# Side-chain swaps in a minibinder against a putative pterin-4-alpha-carbinolamine dehydratase

The target was a putative pterin-4-alpha-carbinolamine dehydratase.

Target sequence: MTERLSDTARKTVLGPLLDNGWELLGDRDAMRKTFKFKDFTEAFGWMTRAAMFAEKWDHHPEWSNTYNTVVVTLTTHDVDGLSALDAKLARKMDGL

Starting binder: DEEEEGGELLVFKDKGIKAKYTKAALQVISELEELAEDEADKKKIRKLKKLLKEKAPEYHRDIIRQAAAIAGMMGMAKVAKRILKELEEIAASQ

A model of the two together, with the target as the first chain:
């Protein structure tokens, strides 16, 4: 059962993500990162690879793409906030 | 060699800190289980989570160290370091 991240998990699990450019939102328990690529084809290819994991884990981002830029927001609606699934997908996105 | 000594036993002087540590330890292991990508790693973490629930809090430090080692092998070295740091800071706060 997915739950909101505990205070300890936010320091341990989210910490490295925040150090790597993910930012907490002020109005929602969510995090966001902007990814920049060389061109549209690289951005789209990256999104396709990320989508494979989002589908595998049944956990999908709120995201948009403009040319070489992809803005990703992660949150877990079922718990109205950040969960381990958000961190798991974020970690994968940082390594694709 | 884990029997090298229950010398790694935690000594809790404060009931509030003992409860805080115990809660944080279980939360961290549960999050690691969800973060694991393959079933082999999930099974290892699940075994440690069961052990955490069975053992008194004085034994939890070693279990957490083992969980952190698994996190490191999963490529989560920074998370592993933070887990150890945070749990030791809770234990030291008493």
């Amino acid at each position: 059962m997915t739950e909101r991240l505990s205070d300890t998990a936010r320091k341990t699990v989210l910490g490295p993500l925040l150090d790597n450019g993910w930012e907490l939102l002020g109005d929602r328990d969510a995090m966001r990162k902007t990814f920049k690529f060389k061109d549209f084809t690289e951005a789209f290819g990256w999104m396709t690879r990320a989508a494979m994991f989002a589908e595998k884990w049944d956990h999908h981002p709120e995201w948009s793409n403009t040319y070489n830029t992809v803005v990703v927001t992660l949150t877990t609606h079922d718990v109205d906030g950040l969960s381990a699934l958000d961190a798991k997908l974020a970690r994968k996105m940082d390594g694709l | 060699d884990e029997e090298e000594e229950g010398g790694e036993l935690l000594v809790f002087k404060d009931k509030g800190i003992k409860a805080k540590y115990t809660k944080a330890a279980l939360q961290v292991i549960s999050e690691l289980e969800e973060l694991a990508e393959d079933e082999a790693d999930k099974k290892k973490i699940r075994k440690l989570k069961k052990l955490l629930k069975e053992k008194a809090p004085e034994y939890h430090r070693d279990i957490i160290r083992q969980a952190a080692a698994i996190a490191g092998m999963m490529g989560m070295a920074k998370v592993a370091k933070r887990i150890l740091k945070e749990l030791e800071e809770i234990a030291a706060s008493q």

All structures and binding effects described here were predicted by computation, not measured.

## Step 1. Glu31Leu/Glu37Arg

For the binder swaps Glu31Leu/Glu37Arg, the predicted outcome was a large loss of affinity. In the starting design, which remained the incumbent, Glu31 lay against target Leu5 and Ala9, while Glu37 touched target Trp57 and formed a salt bridge with target Lys92. The variant could not be placed reliably on the target. Arginine may have been repelled by that lysine, though neither swap was tested alone.

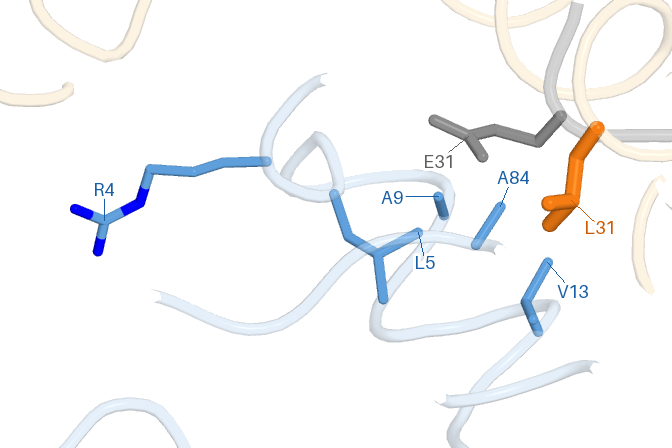
Glu31Leu overlaid on the earlier pose near target Leu5 and Ala9, with the old side chain gray, the new one orange and target residues blue. The close-ups each come from a single predicted structure, whose polar contacts are dashed; the text goes by what most predictions agree on, which may be fewer bonds.

## Step 2. Leu35Lys/Glu37Lys

According to the model, Leu35Lys/Glu37Lys likely diminished binding greatly. Binder Leu35, on helix 1, had nestled against target Val13, Ala87 and Lys88. No dependable complex emerged, plausibly because one lysine brought charge into a largely nonpolar patch and the other reversed the charge facing target Lys92.

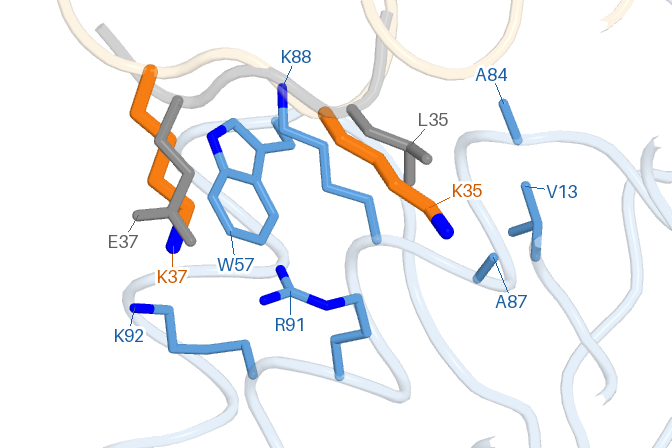
Leu35Lys/Glu37Lys overlaid on the earlier pose near target Val13, Trp57, Lys88 and Lys92.

## Step 3. Glu34Ile/Glu58Ala

With Glu34Ile/Glu58Ala in place, predicted binding was stronger than for the incumbent, and both swaps were kept. Binder position 34, on helix 1, gave up a hydrogen bond to target Thr2 but retained its contacts with target Ala84 and Leu85 and its backbone hydrogen bond to target Lys88. Isoleucine probably suited the alanine and leucine better than glutamate had. Binder position 58, on helix 3, made no lasting contact, although a contribution could not be excluded.

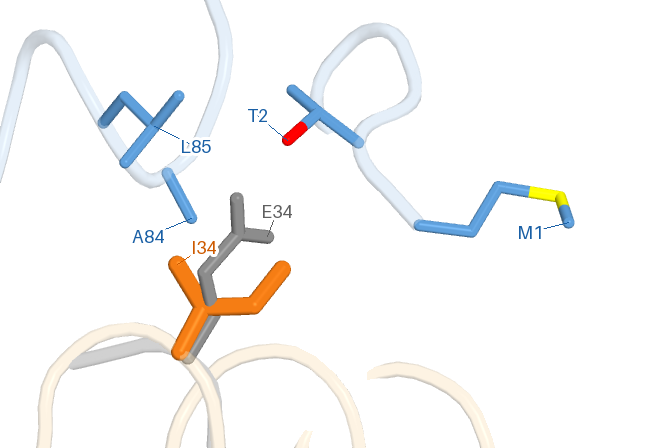
Glu34Ile beside target Thr2, Ala84 and Leu85.

## Step 4. Ile34Asp/Ala58Lys/Leu87Phe

Ile34Asp/Ala58Lys/Leu87Phe, applied to the new incumbent, yielded a looser binder in the model. Binder Asp34 kept the backbone hydrogen bond but no longer reached target Leu85, and binder Lys58 found no steady partner. On helix 4, Phe87 gained a contact with target Thr8. The lost nonpolar packing may have outweighed that addition.

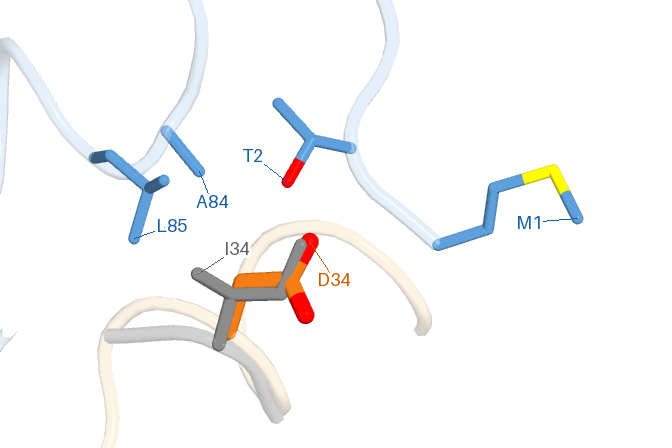
Ile34Asp beside target Ala84 and Leu85.

## Step 5. Val28Ser/Ile34Tyr/Leu35Tyr

Adding Val28Ser/Ile34Tyr/Leu35Tyr was predicted to make binding much weaker, and left the binding geometry uncertain. All three swaps altered contact residues on binder helix 1, including Val28, which had rested on target Thr8. Serine offered less nonpolar surface, and the tyrosines may have been too bulky for the patch around target Ala84 and Ala87.

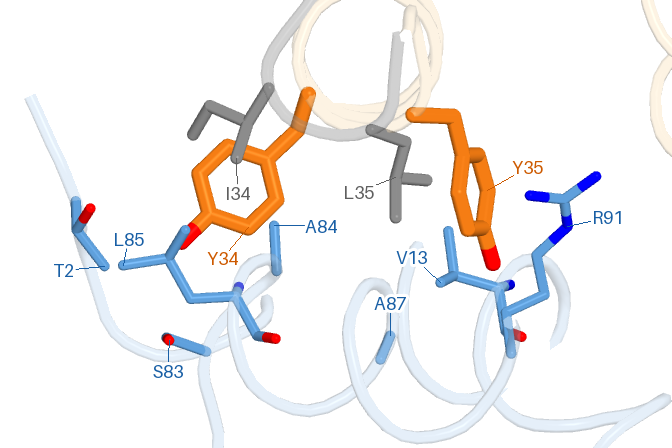
Ile34Tyr/Leu35Tyr overlaid on the earlier pose near target Val13, Ala84, Leu85 and Ala87.

## Step 6. Gly75Gln/Val79Thr/Arg82Asp

Gly75Gln/Val79Thr/Arg82Asp sharply lowered computed affinity, and no trustworthy pose was found. In the incumbent, loop residue Gly75 made a backbone hydrogen bond to target Arg91, and Val79 touched target Val13 and Pro16. Binder Arg82 stretched across target Thr12, Gly15 and Pro16, hydrogen-bonding to the backbone of target Lys11 and pairing with target Asp19. A short, negative aspartate would hardly sustain that network, making it a reasonable suspect.

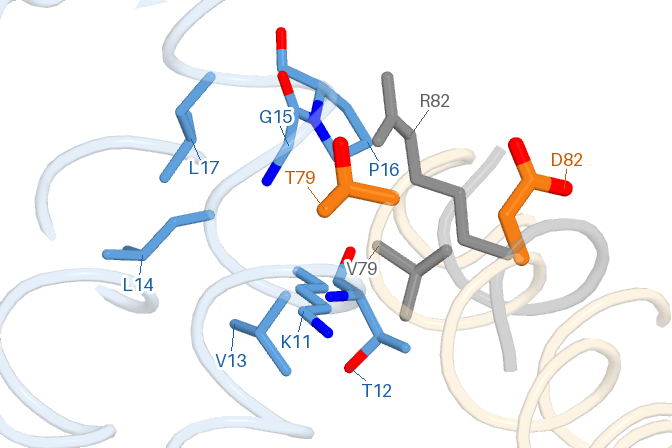
Val79Thr/Arg82Asp overlaid on the earlier pose near target Lys11, Thr12, Val13 and Pro16.

## Step 7. Val79Thr/Leu87Phe

For Val79Thr/Leu87Phe, the predicted outcome was a large gain of affinity, and the variant became the incumbent. Binder Thr79, shaped like valine but bearing a hydroxyl, settled against target Thr12 and hydrogen-bonded to its backbone. Binder Phe87 again reached target Thr8, where leucine had made no steady contact. Elsewhere, binder Glu86 gained a salt bridge to target Lys11, while binder Ala24 lost its packing against target Thr8. Both swaps had appeared in losing combinations, suggesting that their earlier companions had masked a benefit from one or both.

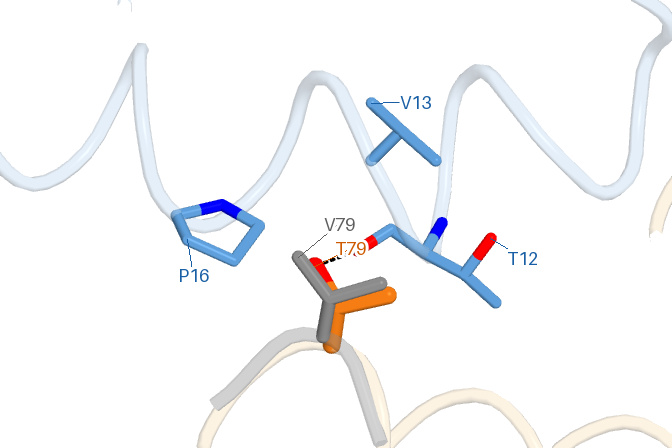
Val79Thr beside target Thr12, Val13 and Pro16.

## Step 8. Lys44Arg/Glu86His

By the model's account, Lys44Arg/Glu86His likely had little effect on binding, so the incumbent stood. Binder position 44, on helix 2, engaged the target in neither form. Binder His86 exchanged glutamate's contacts with target Lys11 and Thr12, including the salt bridge, for packing and a hydrogen bond with target Thr8, apparently an even trade.

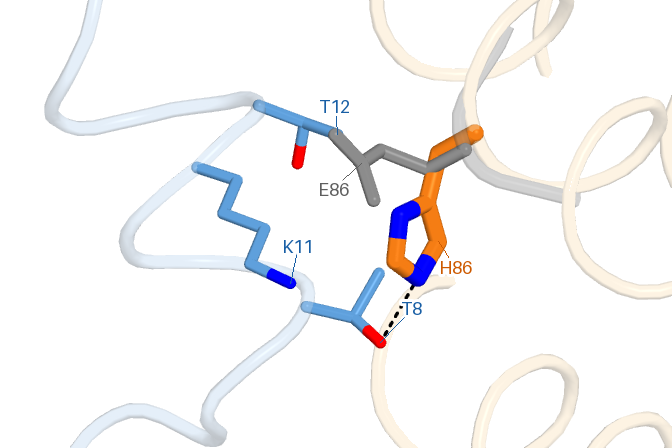
Glu86His beside target Thr8, Lys11 and Thr12.

## Step 9. Glu8Pro/Val28Leu/Glu86His

With Glu8Pro/Val28Leu/Glu86His in place, modelled binding was stronger than for the incumbent, and all three were carried forward. Binder His86 repeated its seemingly neutral trade, which pointed toward the other swaps. The larger binder Leu28 may have fitted target Thr8 better than valine had. Binder Pro8, like the glutamate before it, lacked a stable target contact, but might have stiffened its loop.

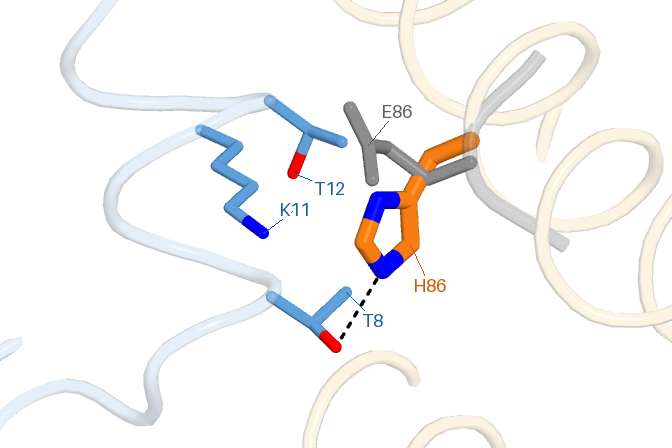
Glu86His with target Thr8, Lys11 and Thr12.

## Step 10. Leu35Gln/Phe87Leu

Leu35Gln/Phe87Leu yielded a far looser predicted binder, with no reliable placement on the target. Glutamine put a polar amide where leucine had met target Val13 and Ala87, and the reversion removed the ring lying against target Thr8. Either could have contributed.

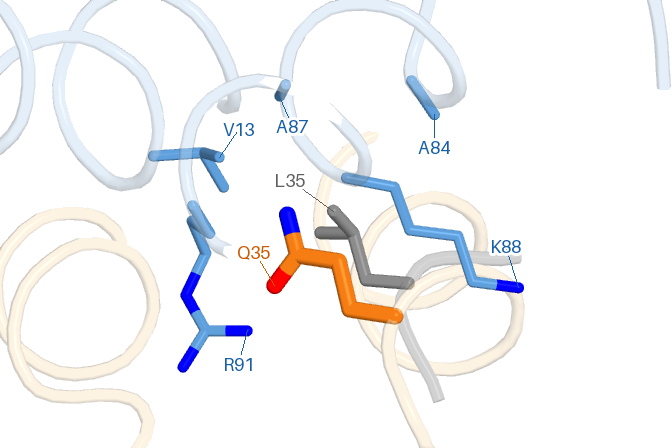
Leu35Gln overlaid on the earlier pose near target Val13, Ala87 and Lys88.

## Step 11. Thr79Asp/Arg82Ser

Adding Thr79Asp/Arg82Ser was computed to make binding much weaker. Binder Asp79 touched target Pro16 and formed a salt bridge with target Arg91, but lost the hydrogen bond to target Thr12. Of arginine's network, binder Ser82 retained only the contact with target Thr12, and binder Glu31 also slipped off target Ala9. The new ion pair seemed poor compensation.

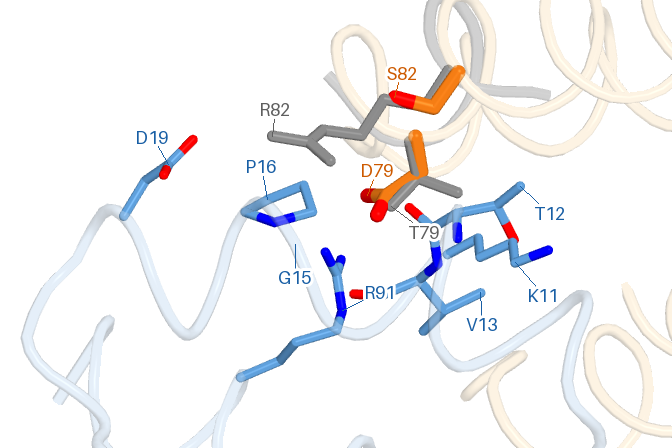
Thr79Asp/Arg82Ser beside target Thr12, Pro16, Asp19 and Arg91.

## Step 12. Ile34Leu/Lys42Arg/Met76Val

Ile34Leu/Lys42Arg/Met76Val lowered predicted affinity steeply and gave no credible complex. Binder Lys42 had sat near the like-charged target Lys88, and binder Met76 against target Arg91. Arginine preserved the positive charge, valine shortened the reach, and leucine changed the branching beside target Leu85. The contacts did not explain so large a loss from such conservative swaps.

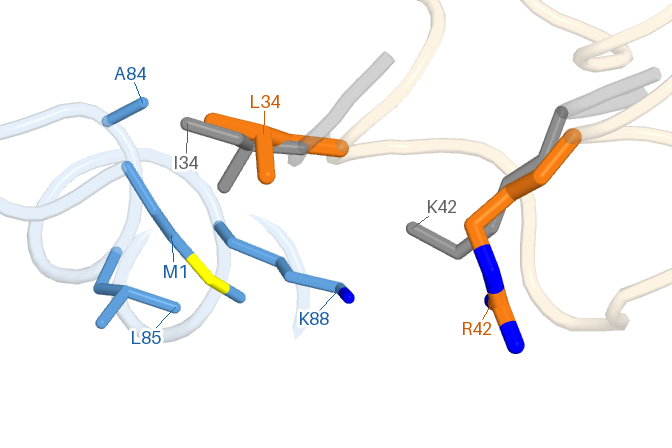
Ile34Leu/Lys42Arg overlaid on the earlier pose near target Ala84, Leu85 and Lys88.

## Step 13. Ala24Gln/Met76Glu/Arg82Tyr

For Ala24Gln/Met76Glu/Arg82Tyr, the prediction was a large loss of affinity. Binder Gln24 gained a hydrogen bond to target Thr8, and binder Glu76 a salt bridge to target Arg91. Binder Tyr82 preserved arginine's packing, but replaced the salt bridge to target Asp19 with a hydrogen bond and released the backbone of target Lys11. Binder Thr79 also lost its hold on target Thr12. These losses probably mattered more than the additions.

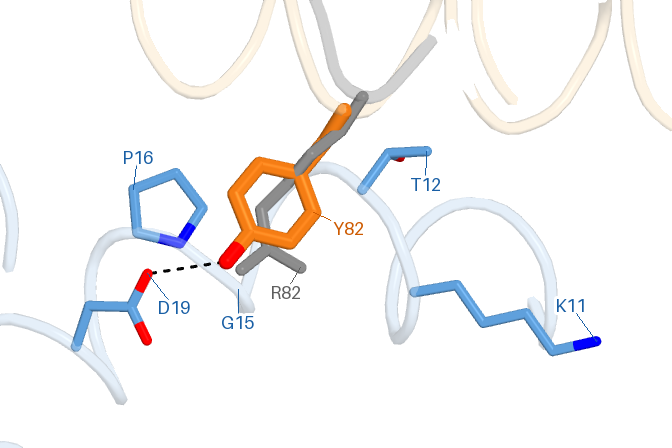
Arg82Tyr beside target Lys11, Thr12, Pro16 and Asp19.

## Step 14. Ala24Asn/Leu28Ser/Leu35Gln

The model indicated that Ala24Asn/Leu28Ser/Leu35Gln likely diminished binding severely, leaving the pose unresolved. Binder Ala24 had only grazed target Thr8, so replacing the two interface leucines with polar residues was the likelier cause.

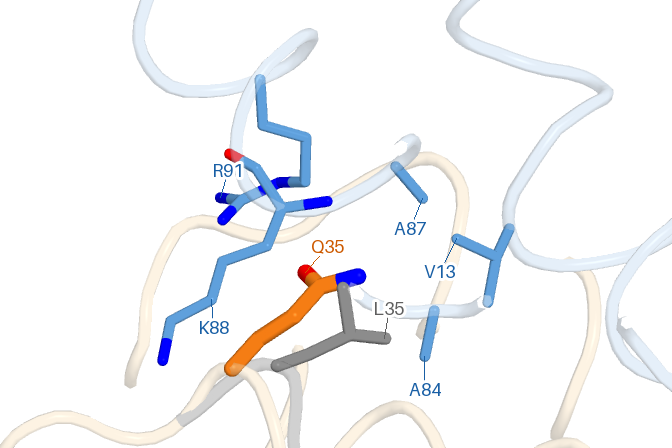
Leu35Gln overlaid on the earlier pose beside target Val13, Ala84 and Ala87.

## Step 15. Glu31Phe/Leu35Met/Ile83Lys

With Glu31Phe/Leu35Met/Ile83Lys in place, predicted binding was far weaker than for the incumbent, and no convincing arrangement emerged. Phenylalanine could not reproduce the hydrogen bonds that binder Glu31 by then made to target Ser6 and its backbone. Lysine put a charge where binder Ile83 had met target Thr12. The milder methionine swap could not be judged separately.

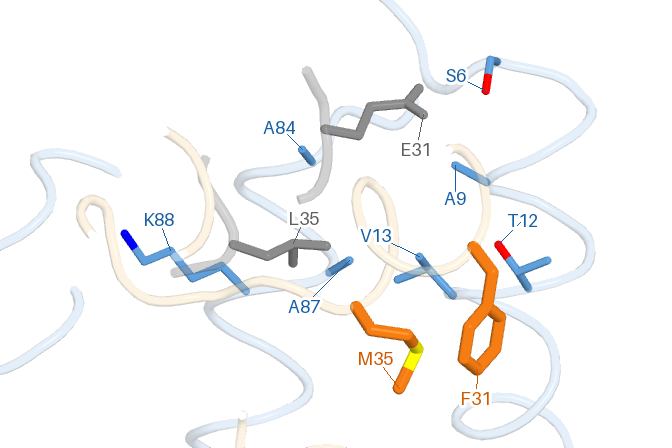
Glu31Phe/Leu35Met overlaid on the earlier pose near target Ser6, Ala9, Val13 and Ala87.

## Step 16. Glu37Met/Phe87Tyr

Glu37Met/Phe87Tyr, applied to the incumbent, yielded a much looser binder in the model. Binder Met37 lay against target Trp57, Lys88 and Arg91 but forfeited the salt bridge to target Lys92. Binder Tyr87 still touched target Thr8, while binder Glu31 lost contact with target Ala9. The missing negative charge was a plausible cause, consistent with steps 1 and 2, although the added hydroxyl might also have hurt.

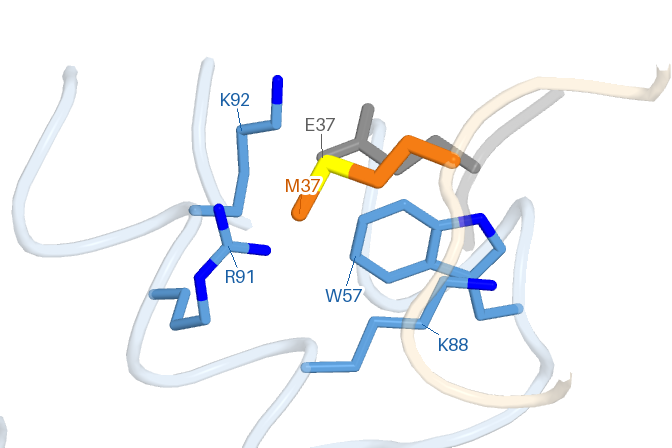
Glu37Met beside target Trp57, Lys88, Arg91 and Lys92.

## The resulting design and the target's preferences

The best design overall came from step 9 and was predicted to bind far better than the starting binder. It carried Glu8Pro/Val28Leu/Glu34Ile/Glu58Ala/Val79Thr/Glu86His/Leu87Phe.

Final binder: DEEEEGGPLLVFKDKGIKAKYTKAALQLISELEILAEDEADKKKIRKLKKLLKEKAPAYHRDIIRQAAAIAGMMGMAKTAKRILKHFEEIAASQ

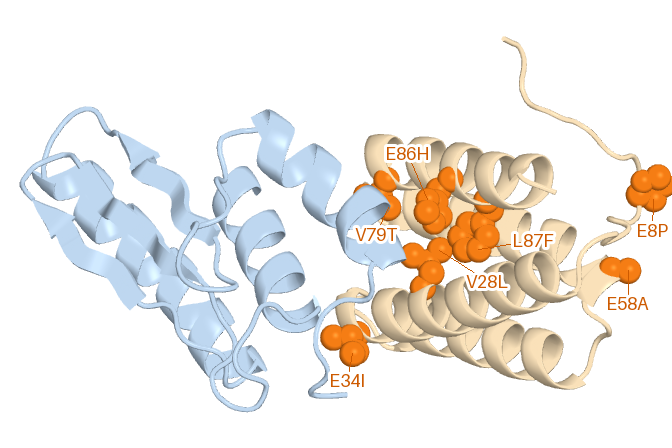
The whole final complex, with the target pale blue, the binder pale orange and side chains that differ from the start as orange spheres.

On binder helix 1, the predictions favored aliphatic side chains: Leu28 against target Thr8, Ile34 against target Ala84 and Leu85, and Leu35 against target Val13 and Ala87. They also favored keeping binder Glu31 to hydrogen-bond with target Ser6, and loop residue Glu37 to pair with target Lys92. On binder helix 4, the preferred set had Thr79 and Arg82 bonding to the target backbone, the arginine also pairing with target Asp19, Ile83 against target Thr12, and Phe87 against target Thr8. Binder position 86 appeared to accept either glutamate or histidine.

Because swaps always came in groups, each preference remained an inference. The predictions disfavored combinations that put polar or bulky residues at binder position 35, removed the negative charge at 37 or replaced Arg82, even when new contacts formed elsewhere.